# Substitutions in a minibinder against coiled-coil domain-containing protein 81-like

The target was coiled-coil domain-containing protein 81-like from Neognathae.

Target sequence: MYNQAVRIPGLGTFAVVRKRVAGKEKDLVVVERPVFHLAKSTARDHDLRYACTDVPGHQHCEQLPYAQIASDNAVSESTVQLCLQRTIRLFHVCLENRKNVALIWRDVGMLIVQRKDVKMTFYVDFLKRLNGTEKMLQAVLEMPEMRDLVISRQDTAASQTSSGRVIILPGR

Starting binder sequence: MTKEELKKFGLDKLSELKKKTDSPDIKYLINTQKENLEILVEIDDEEELKDFVEDIKDGKFFFKKN

Predicted structure:
Amino acid sequence: MYNQAVRIPGLGTFAVVRKRVAGKEKDLVVVERPVFHLAKSTARDHDLRYACTDVPGHQHCEQLPYAQIASDNAVSESTVQLCLQRTIRLFHVCLENRKNVALIWRDVGMLIVQRKDVKMTFYVDFLKRLNGTEKMLQAVLEMPEMRDLVISRQDTAASQTSSGRVIILPGR
Amino acid sequence: MTKEELKKFGLDKLSELKKKTDSPDIKYLINTQKENLEILVEIDDEEELKDFVEDIKDGKFFFKKN
């Protein structure tokens, strides 16, 4: 089975993994669970804690859909790539300065670093897009792995942290 | 220069450069760099801020260098 994965150099890998979970009616429900793996070099360089539980060790990785992003913003792909590269640089500068930081992924969720703990949260609307039936959505929301990782559109990076100021890196 | 002086200089220069172009790509880059400058001020890393403002002054923010 082919899992879609997107590698972002200097940051990590987003993937969607398919899981079979038990439904309420004793049936198996196949759900699409989003996961994020922080790059090992990033975790090591900044002494970050990140639990990595569900990504297969062998996976085909793709680039971000720069063409779609460029079209959405009426700019070239190279401009989008440069802007992302600059945002990732700022993320690293935040980490070098021991700041709490949230990287916003438009329509996906937030990557939050607080006191060396890394958490990737996902909007419920994103989970709905991945899990198109109510049965699938309920099954994924009830997974223990998703507890505390689901947020609504009203949530902010400040509402998702327990302490300190959080520097917000806006979505590109 | 102080942090606030560096911020003002960088924002003013970026606004000046934005007025000199009709390119949607360059305008987009300038807008993102204005946001990045404000973020760097919040990070409060004086050396990174100085380097960032020098790149703006030299027009280097259009190249993939740093």

All structures and binding effects described here were predicted by computation, and none was measured in a laboratory.

## The binder's second helix and its neighbors

In step 1, the binder substitutions Y28D+Q33F+N36H+K65Y decreased predicted affinity relative to the starting design. Binder Tyr28 had rested against target Asn73, Val75, Thr79 and Cys83, whereas the short, charged Asp28 found no lasting partner. The binder shifted, and its Phe33 met target Leu82 and Arg86, while His36 gained target Arg86 and Thr87 but lost Asn36's hydrogen bond to target Arg172. Losing the broad tyrosine surface may have outweighed the gains.

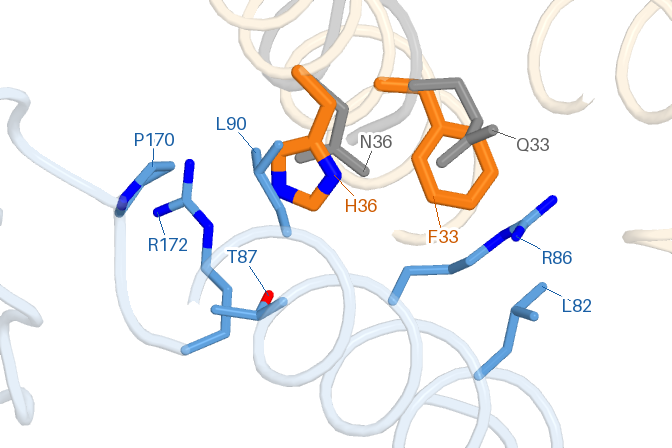
N36H and Q33F near target Leu82, Arg86, Leu90 and Arg172, with old side chains gray, new ones orange and target residues blue. In every panel, a dashed line is a polar contact in that particular model; a bond that most other predictions lack is treated as absent in the text.

Step 2, D25Y+L40Q+K64D+K65A, sharply decreased predicted affinity. Binder Asp25 had hydrogen-bonded to target Ser76 and Thr79, and Leu40 had touched target Leu90. The variant could not be placed reliably, so the cause remained uncertain, although polar glutamine would be a poor partner for leucine.

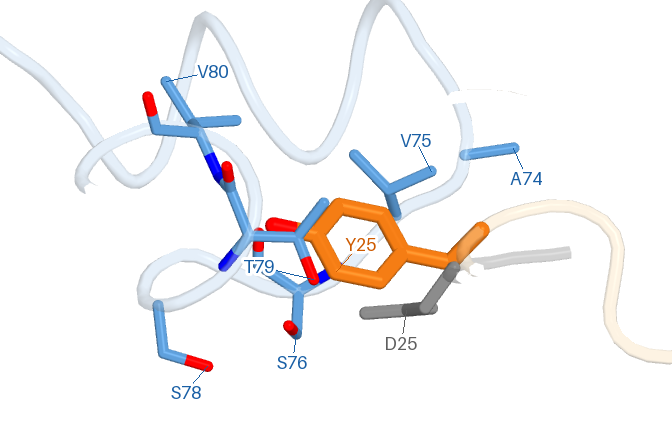
D25Y near target Val75, Ser76 and Thr79, with the variant overlaid on the earlier pose.

With P24I+Y28M+L40W+F63D in step 3, predicted affinity fell steeply. The binder's larger Trp40 reached target Arg89 and Val93 as well as Leu90, and Asp63 made a backbone hydrogen bond to target Thr79. However, Ile24 and Met28 held no lasting contacts, again suggesting a cost to removing Tyr28.

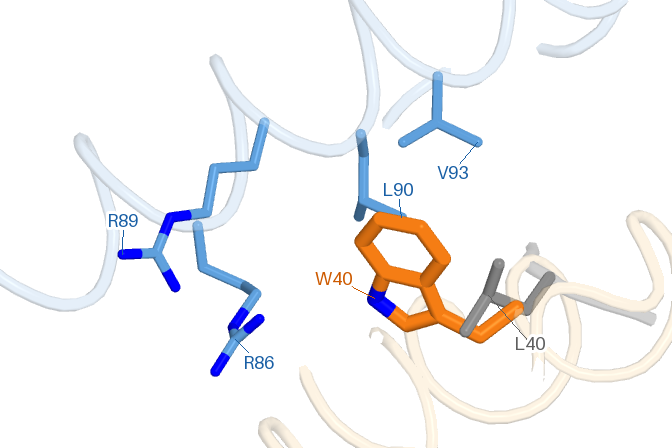
L40W beside target Arg86, Arg89, Leu90 and Val93.

Step 4 introduced L40P+D45N+K60G+F61W and greatly decreased predicted affinity. No dependable binding arrangement emerged. Proline lacks the backbone NH needed for helical hydrogen bonding, so it may have distorted the binder where Leu40 had met target Leu90. Asp45, which had hydrogen-bonded to target Asn97, was also replaced.

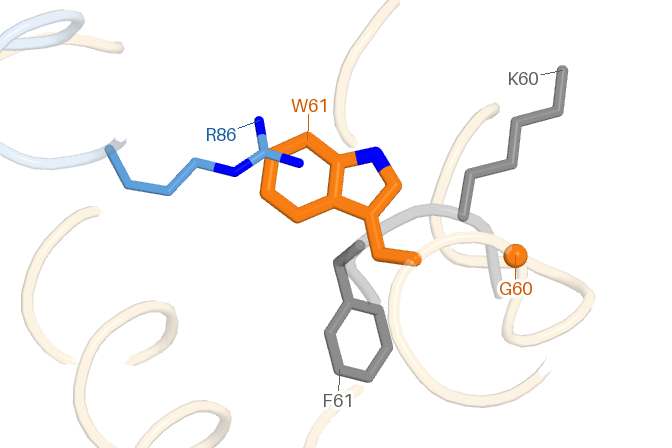
F61W and K60G near target Arg86, with the variant overlaid on the earlier pose.

Y28E+T32I+N36H+F61Y, in step 5, also brought a large decrease in predicted affinity. Binder Tyr28 and Thr32 had both covered target Cys83, a largely nonpolar site unlikely to welcome glutamate. The variant's placement was too uncertain to test that explanation.

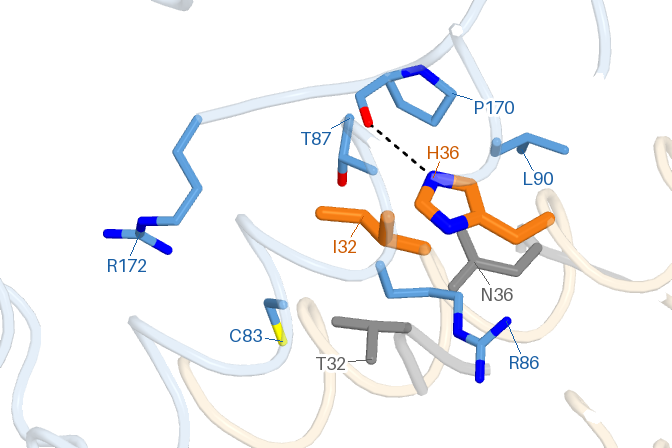
N36H and T32I near target Cys83, Thr87, Leu90 and Arg172.

## Around target Arg86, Arg89 and the C-terminal residues

In step 6, E35A+E42K+E48A+F63K decreased predicted affinity substantially. The alanines removed the salt bridges from binder Glu35 to target Arg172 and from Glu48 to target Arg89. Lys42 lost Glu42's contact with target Ile167, and the binder moved. Making it more positive probably suited this arginine-rich surface poorly. The starting design remained the best design so far.

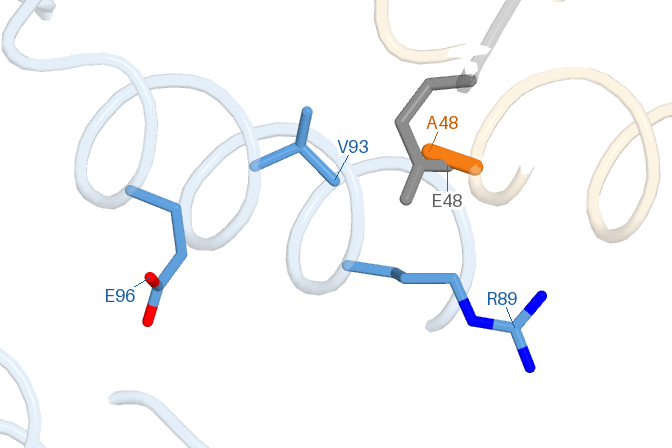
E48A beside target Arg89, Val93 and Glu96.

Step 7, E35N+N36H+E42Y, increased predicted affinity. Binder Asn35 gave up the salt bridge to target Arg172, but His36 lay against target Arg86, Thr87 and Leu90 and hydrogen-bonded to Thr87. Tyr42 kept the contact with target Ile167 and added Arg165. The rings plausibly filled the interface better, though N36H had also appeared in two weaker-ranked variants and could not be credited alone. All three substitutions were carried forward.

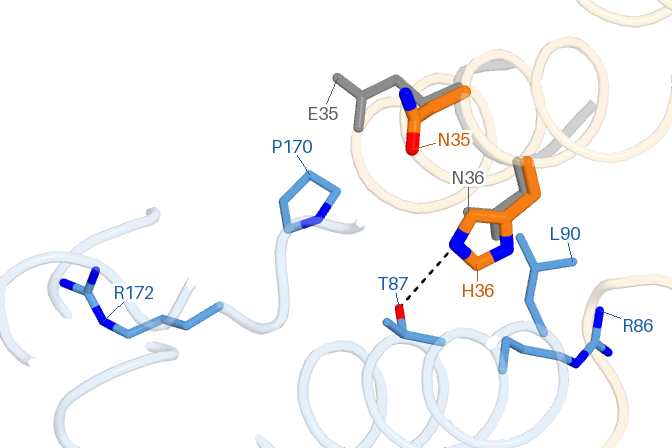
N36H and E35N near target Arg86, Thr87, Leu90, Pro170 and Arg172.

Predicted affinity dropped far below that of the new best design when step 8 added P24G+E48G+K64W. Binder Gly48 lost both the salt bridge to target Arg89 and the contact with Val93, and Trp64 found no partner. Glycine may also have loosened the helices. As the binder shifted, its Ile39 left target Leu169 and its Tyr42 left Ile167.

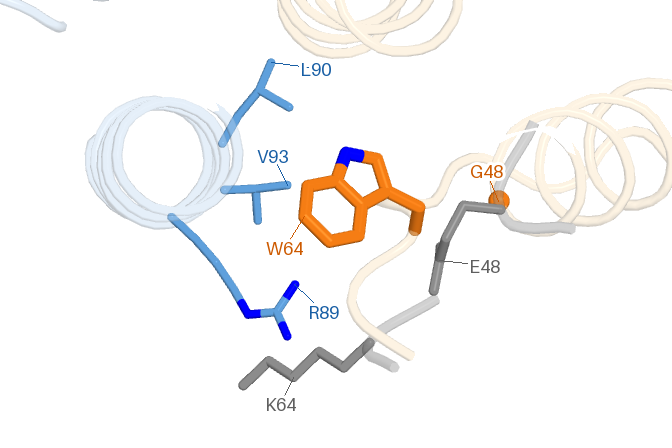
K64W and E48G near target Arg89, Leu90 and Val93, with the old binder overlaid on the new pose.

D25Y+F52L+D55E+F61Y increased predicted affinity in step 9. Binder positions 52 and 55 joined the interface: Leu52 touched target Arg86, and the longer Glu55 formed salt bridges with Arg86 and Arg89. Binder Tyr61 lay across target Leu82, Cys83 and Arg86, with a backbone hydrogen bond to Thr79. The binder settled differently, with Tyr25 trading Asp25's hydrogen bonds for packing against target Asn73 and Val75, and Tyr28 moving to target Pro170 and the Gly171 backbone.

D25Y and F61Y had each belonged to an unfavorable set earlier, so their effects may have depended on the accompanying substitutions. All four were kept in the best design so far.

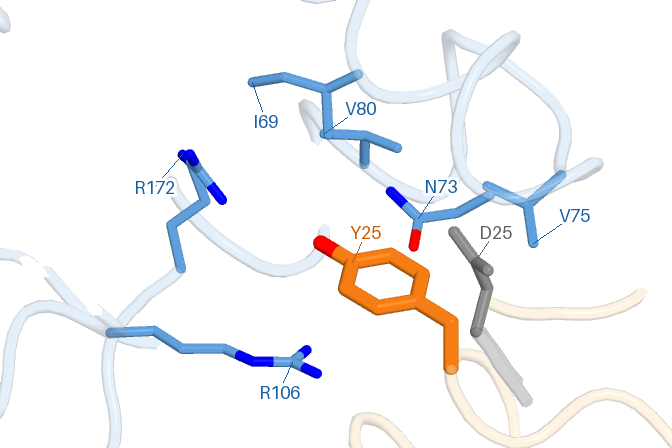
D25Y near target Ile69, Asn73, Val75 and Val80, with the old binder overlaid on the new pose.

## The binder's aromatic and acidic positions

Step 10, S23N+P24K+Y28D, decreased predicted affinity. Binder Asn23 gained a hydrogen bond to the backbone of target Asn73, but Lys24 came near the like-charged target Arg106. Asp28 only grazed target Arg172, losing the tyrosine's hold on Pro170 and Gly171, and binder His36 lost its hydrogen bond to target Thr87. Repulsion and lost packing could both have contributed.

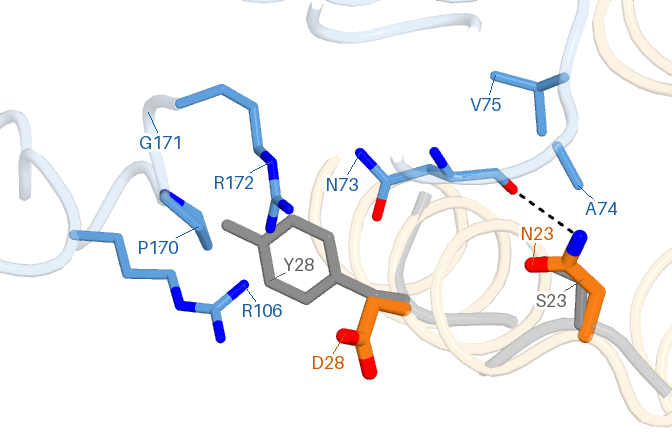
Y28D and S23N near target Asn73, Pro170, Gly171 and Arg172.

A large decrease in predicted affinity followed Y25M+Q33N+Y61D+K64R in step 11. The set removed the binder rings that had covered target Asn73 and Val75 (Tyr25) and Leu82, Cys83 and Arg86 (Tyr61). That loss was a plausible cause, but no trustworthy complex was obtained.

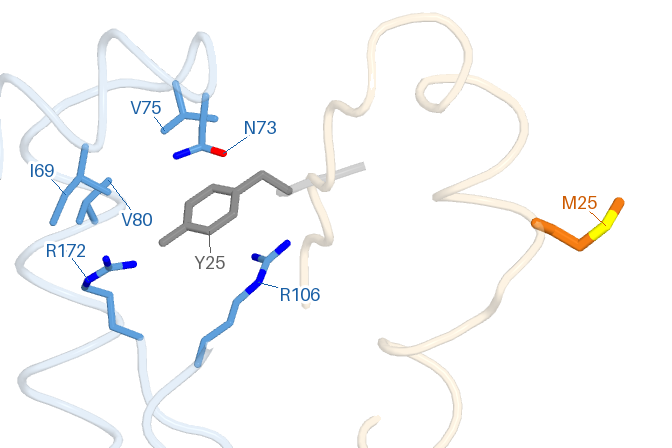
Y25M near target Asn73, Val75 and Val80, with the variant overlaid on the earlier pose.

In step 12, I43L+E48R+L52T+E55D strongly decreased predicted affinity. Binder Leu43 added contacts with target Cys94 and Asn97, and Arg48 paired with target Glu96. However, Glu48's salt bridges to target Arg86 and Arg89 disappeared, Thr52 left Arg86, and the shorter Asp55 bridged only to Arg86. Binder Asp51 also lost target Arg89, suggesting that the acidic cluster mattered more than the new contacts.

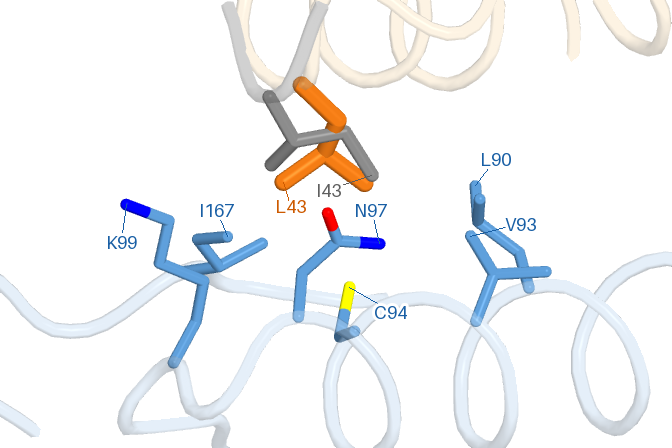
I43L beside target Val93, Cys94, Asn97 and Lys99.

L17V+Y28D+Y42E, in step 13, decreased predicted affinity by a wide margin. Binder Asp28 formed salt bridges with target Arg106 and Arg172, and Glu42 with target Arg165, but the tyrosines' packing was gone. Exposed ion pairs may have been poor compensation for Tyr28's ring. Position 17 made no lasting target contact before or after, so any effect there was probably indirect.

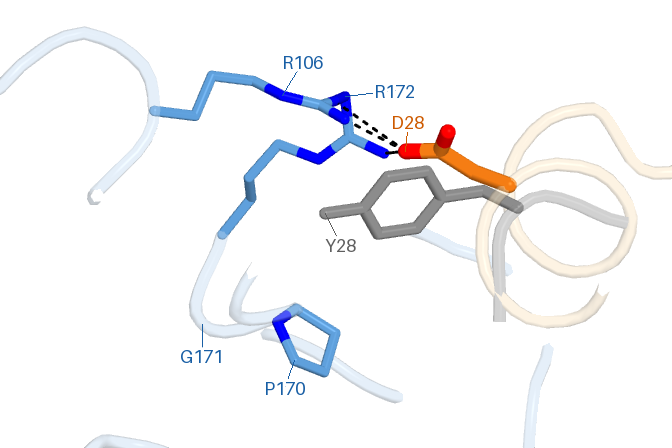
Y28D among target Arg106, Pro170, Gly171 and Arg172.

Step 14 combined Y25F+Y42E+E55D, and predicted affinity decreased greatly. Binder Phe25 kept the contacts with target Asn73 and Val75, and Glu42 again paired with target Arg165. Asp55 lost target Arg89, while binder Tyr28 lost target Pro170 and Gly171 and His36 lost its bond to target Thr87. Shortening the acid may have contributed, though the missing Tyr25 hydroxyl could not be excluded.

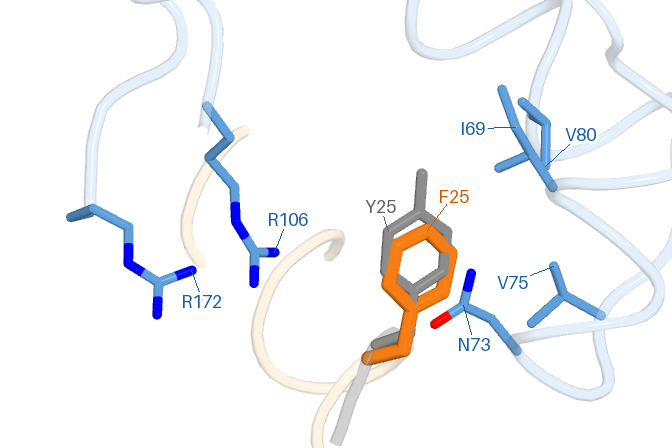
Y25F near target Ile69, Asn73, Val75 and Val80.

Y42E+D51Q+F63P left predicted affinity essentially unchanged in step 15 and was not adopted. Binder Glu42 exchanged packing against target Arg165 and Ile167 for a salt bridge to Arg165. Gln51 lost the salt bridge to target Arg89, Pro63 brushed target Thr79, and Tyr28 slipped off target Pro170. Unless effects cancelled, these changes were tolerable, suggesting that Y42E alone had not caused the previous two decreases.

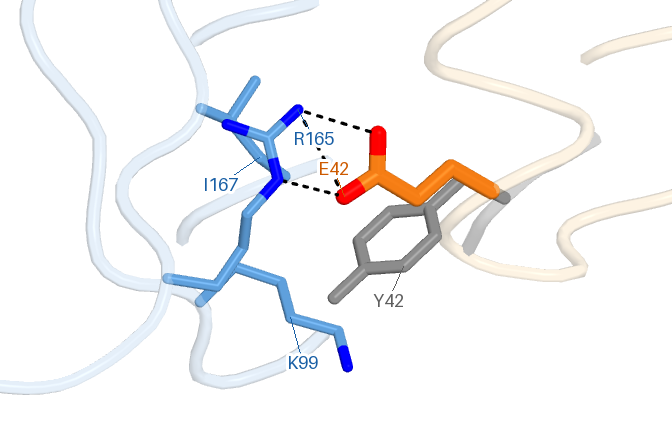
Y42E near target Lys99, Arg165 and Ile167.

In step 16, Y28R+N35A+D51K produced a steep decrease in predicted affinity. Binder Arg28 hydrogen-bonded to the backbone of target Arg172 but sat near the positive Arg106. Ala35 lost Asn35's hydrogen bond to the backbone of target Ile168, and Lys51 lost the pairing with target Arg89. The binder shifted, taking its Leu40 off target Leu90. Added positive charge again appeared ill suited to this surface.

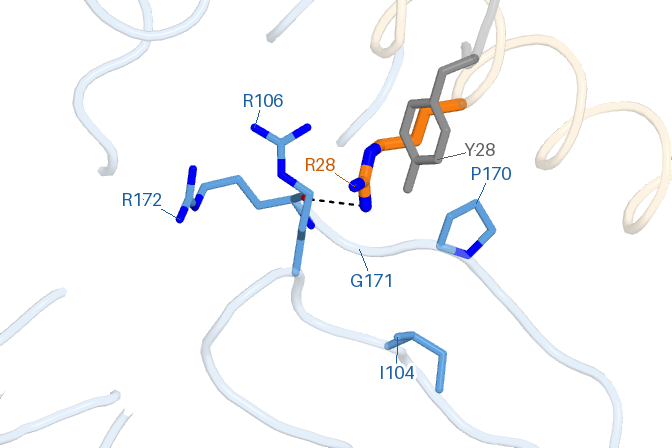
Y28R near target Arg106, Pro170, Gly171 and Arg172.

## The whole interface

The best design overall came from step 9 and carried D25Y+E35N+N36H+E42Y+F52L+D55E+F61Y. Its predicted affinity was far higher than that of the starting design, and its interface was modelled with confidence.

Final binder sequence: MTKEELKKFGLDKLSELKKKTDSPYIKYLINTQKNHLEILVYIDDEEELKDLVEEIKDGKYFFKKN

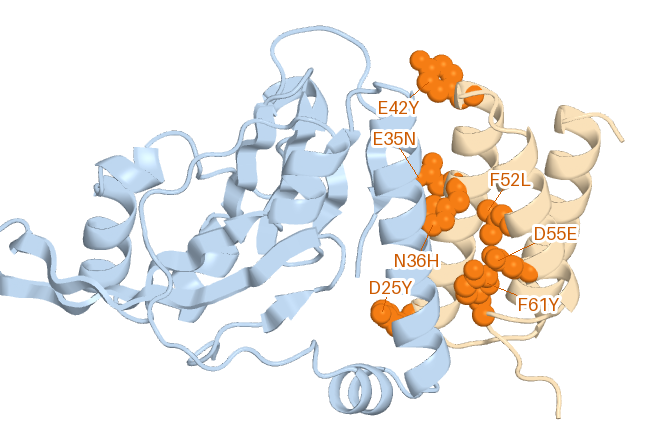
The final complex, with the target pale blue, the binder pale orange and side chains that differ from the start as orange spheres.

The predictions favored aromatic and hydrophobic packing supported by well-placed acids, although no substitution was tested alone. Binder Tyr25 covered target Asn73 and Val75, Tyr28 met target Pro170 through Arg172, and Tyr61 and Phe62 covered the target helix around Thr79, Leu82 and Cys83. Binder His36, Ile39 and Leu40 surrounded target Leu90, with His36 and Asn35 supplying hydrogen bonds to target Thr87 and Ile168, respectively. Long acidic side chains at binder positions 48 and 55 paired with target Arg86 and Arg89, beside the hydrophobic Leu52. Binder positions 42 and 51 appeared more forgiving, accepting glutamate and glutamine.

The predictions disfavored every set that replaced binder Tyr28, Leu40 or Glu48, or shortened Glu55. They also argued against positive side chains near the target's arginines, and against glycine or proline in the binder's interface helices.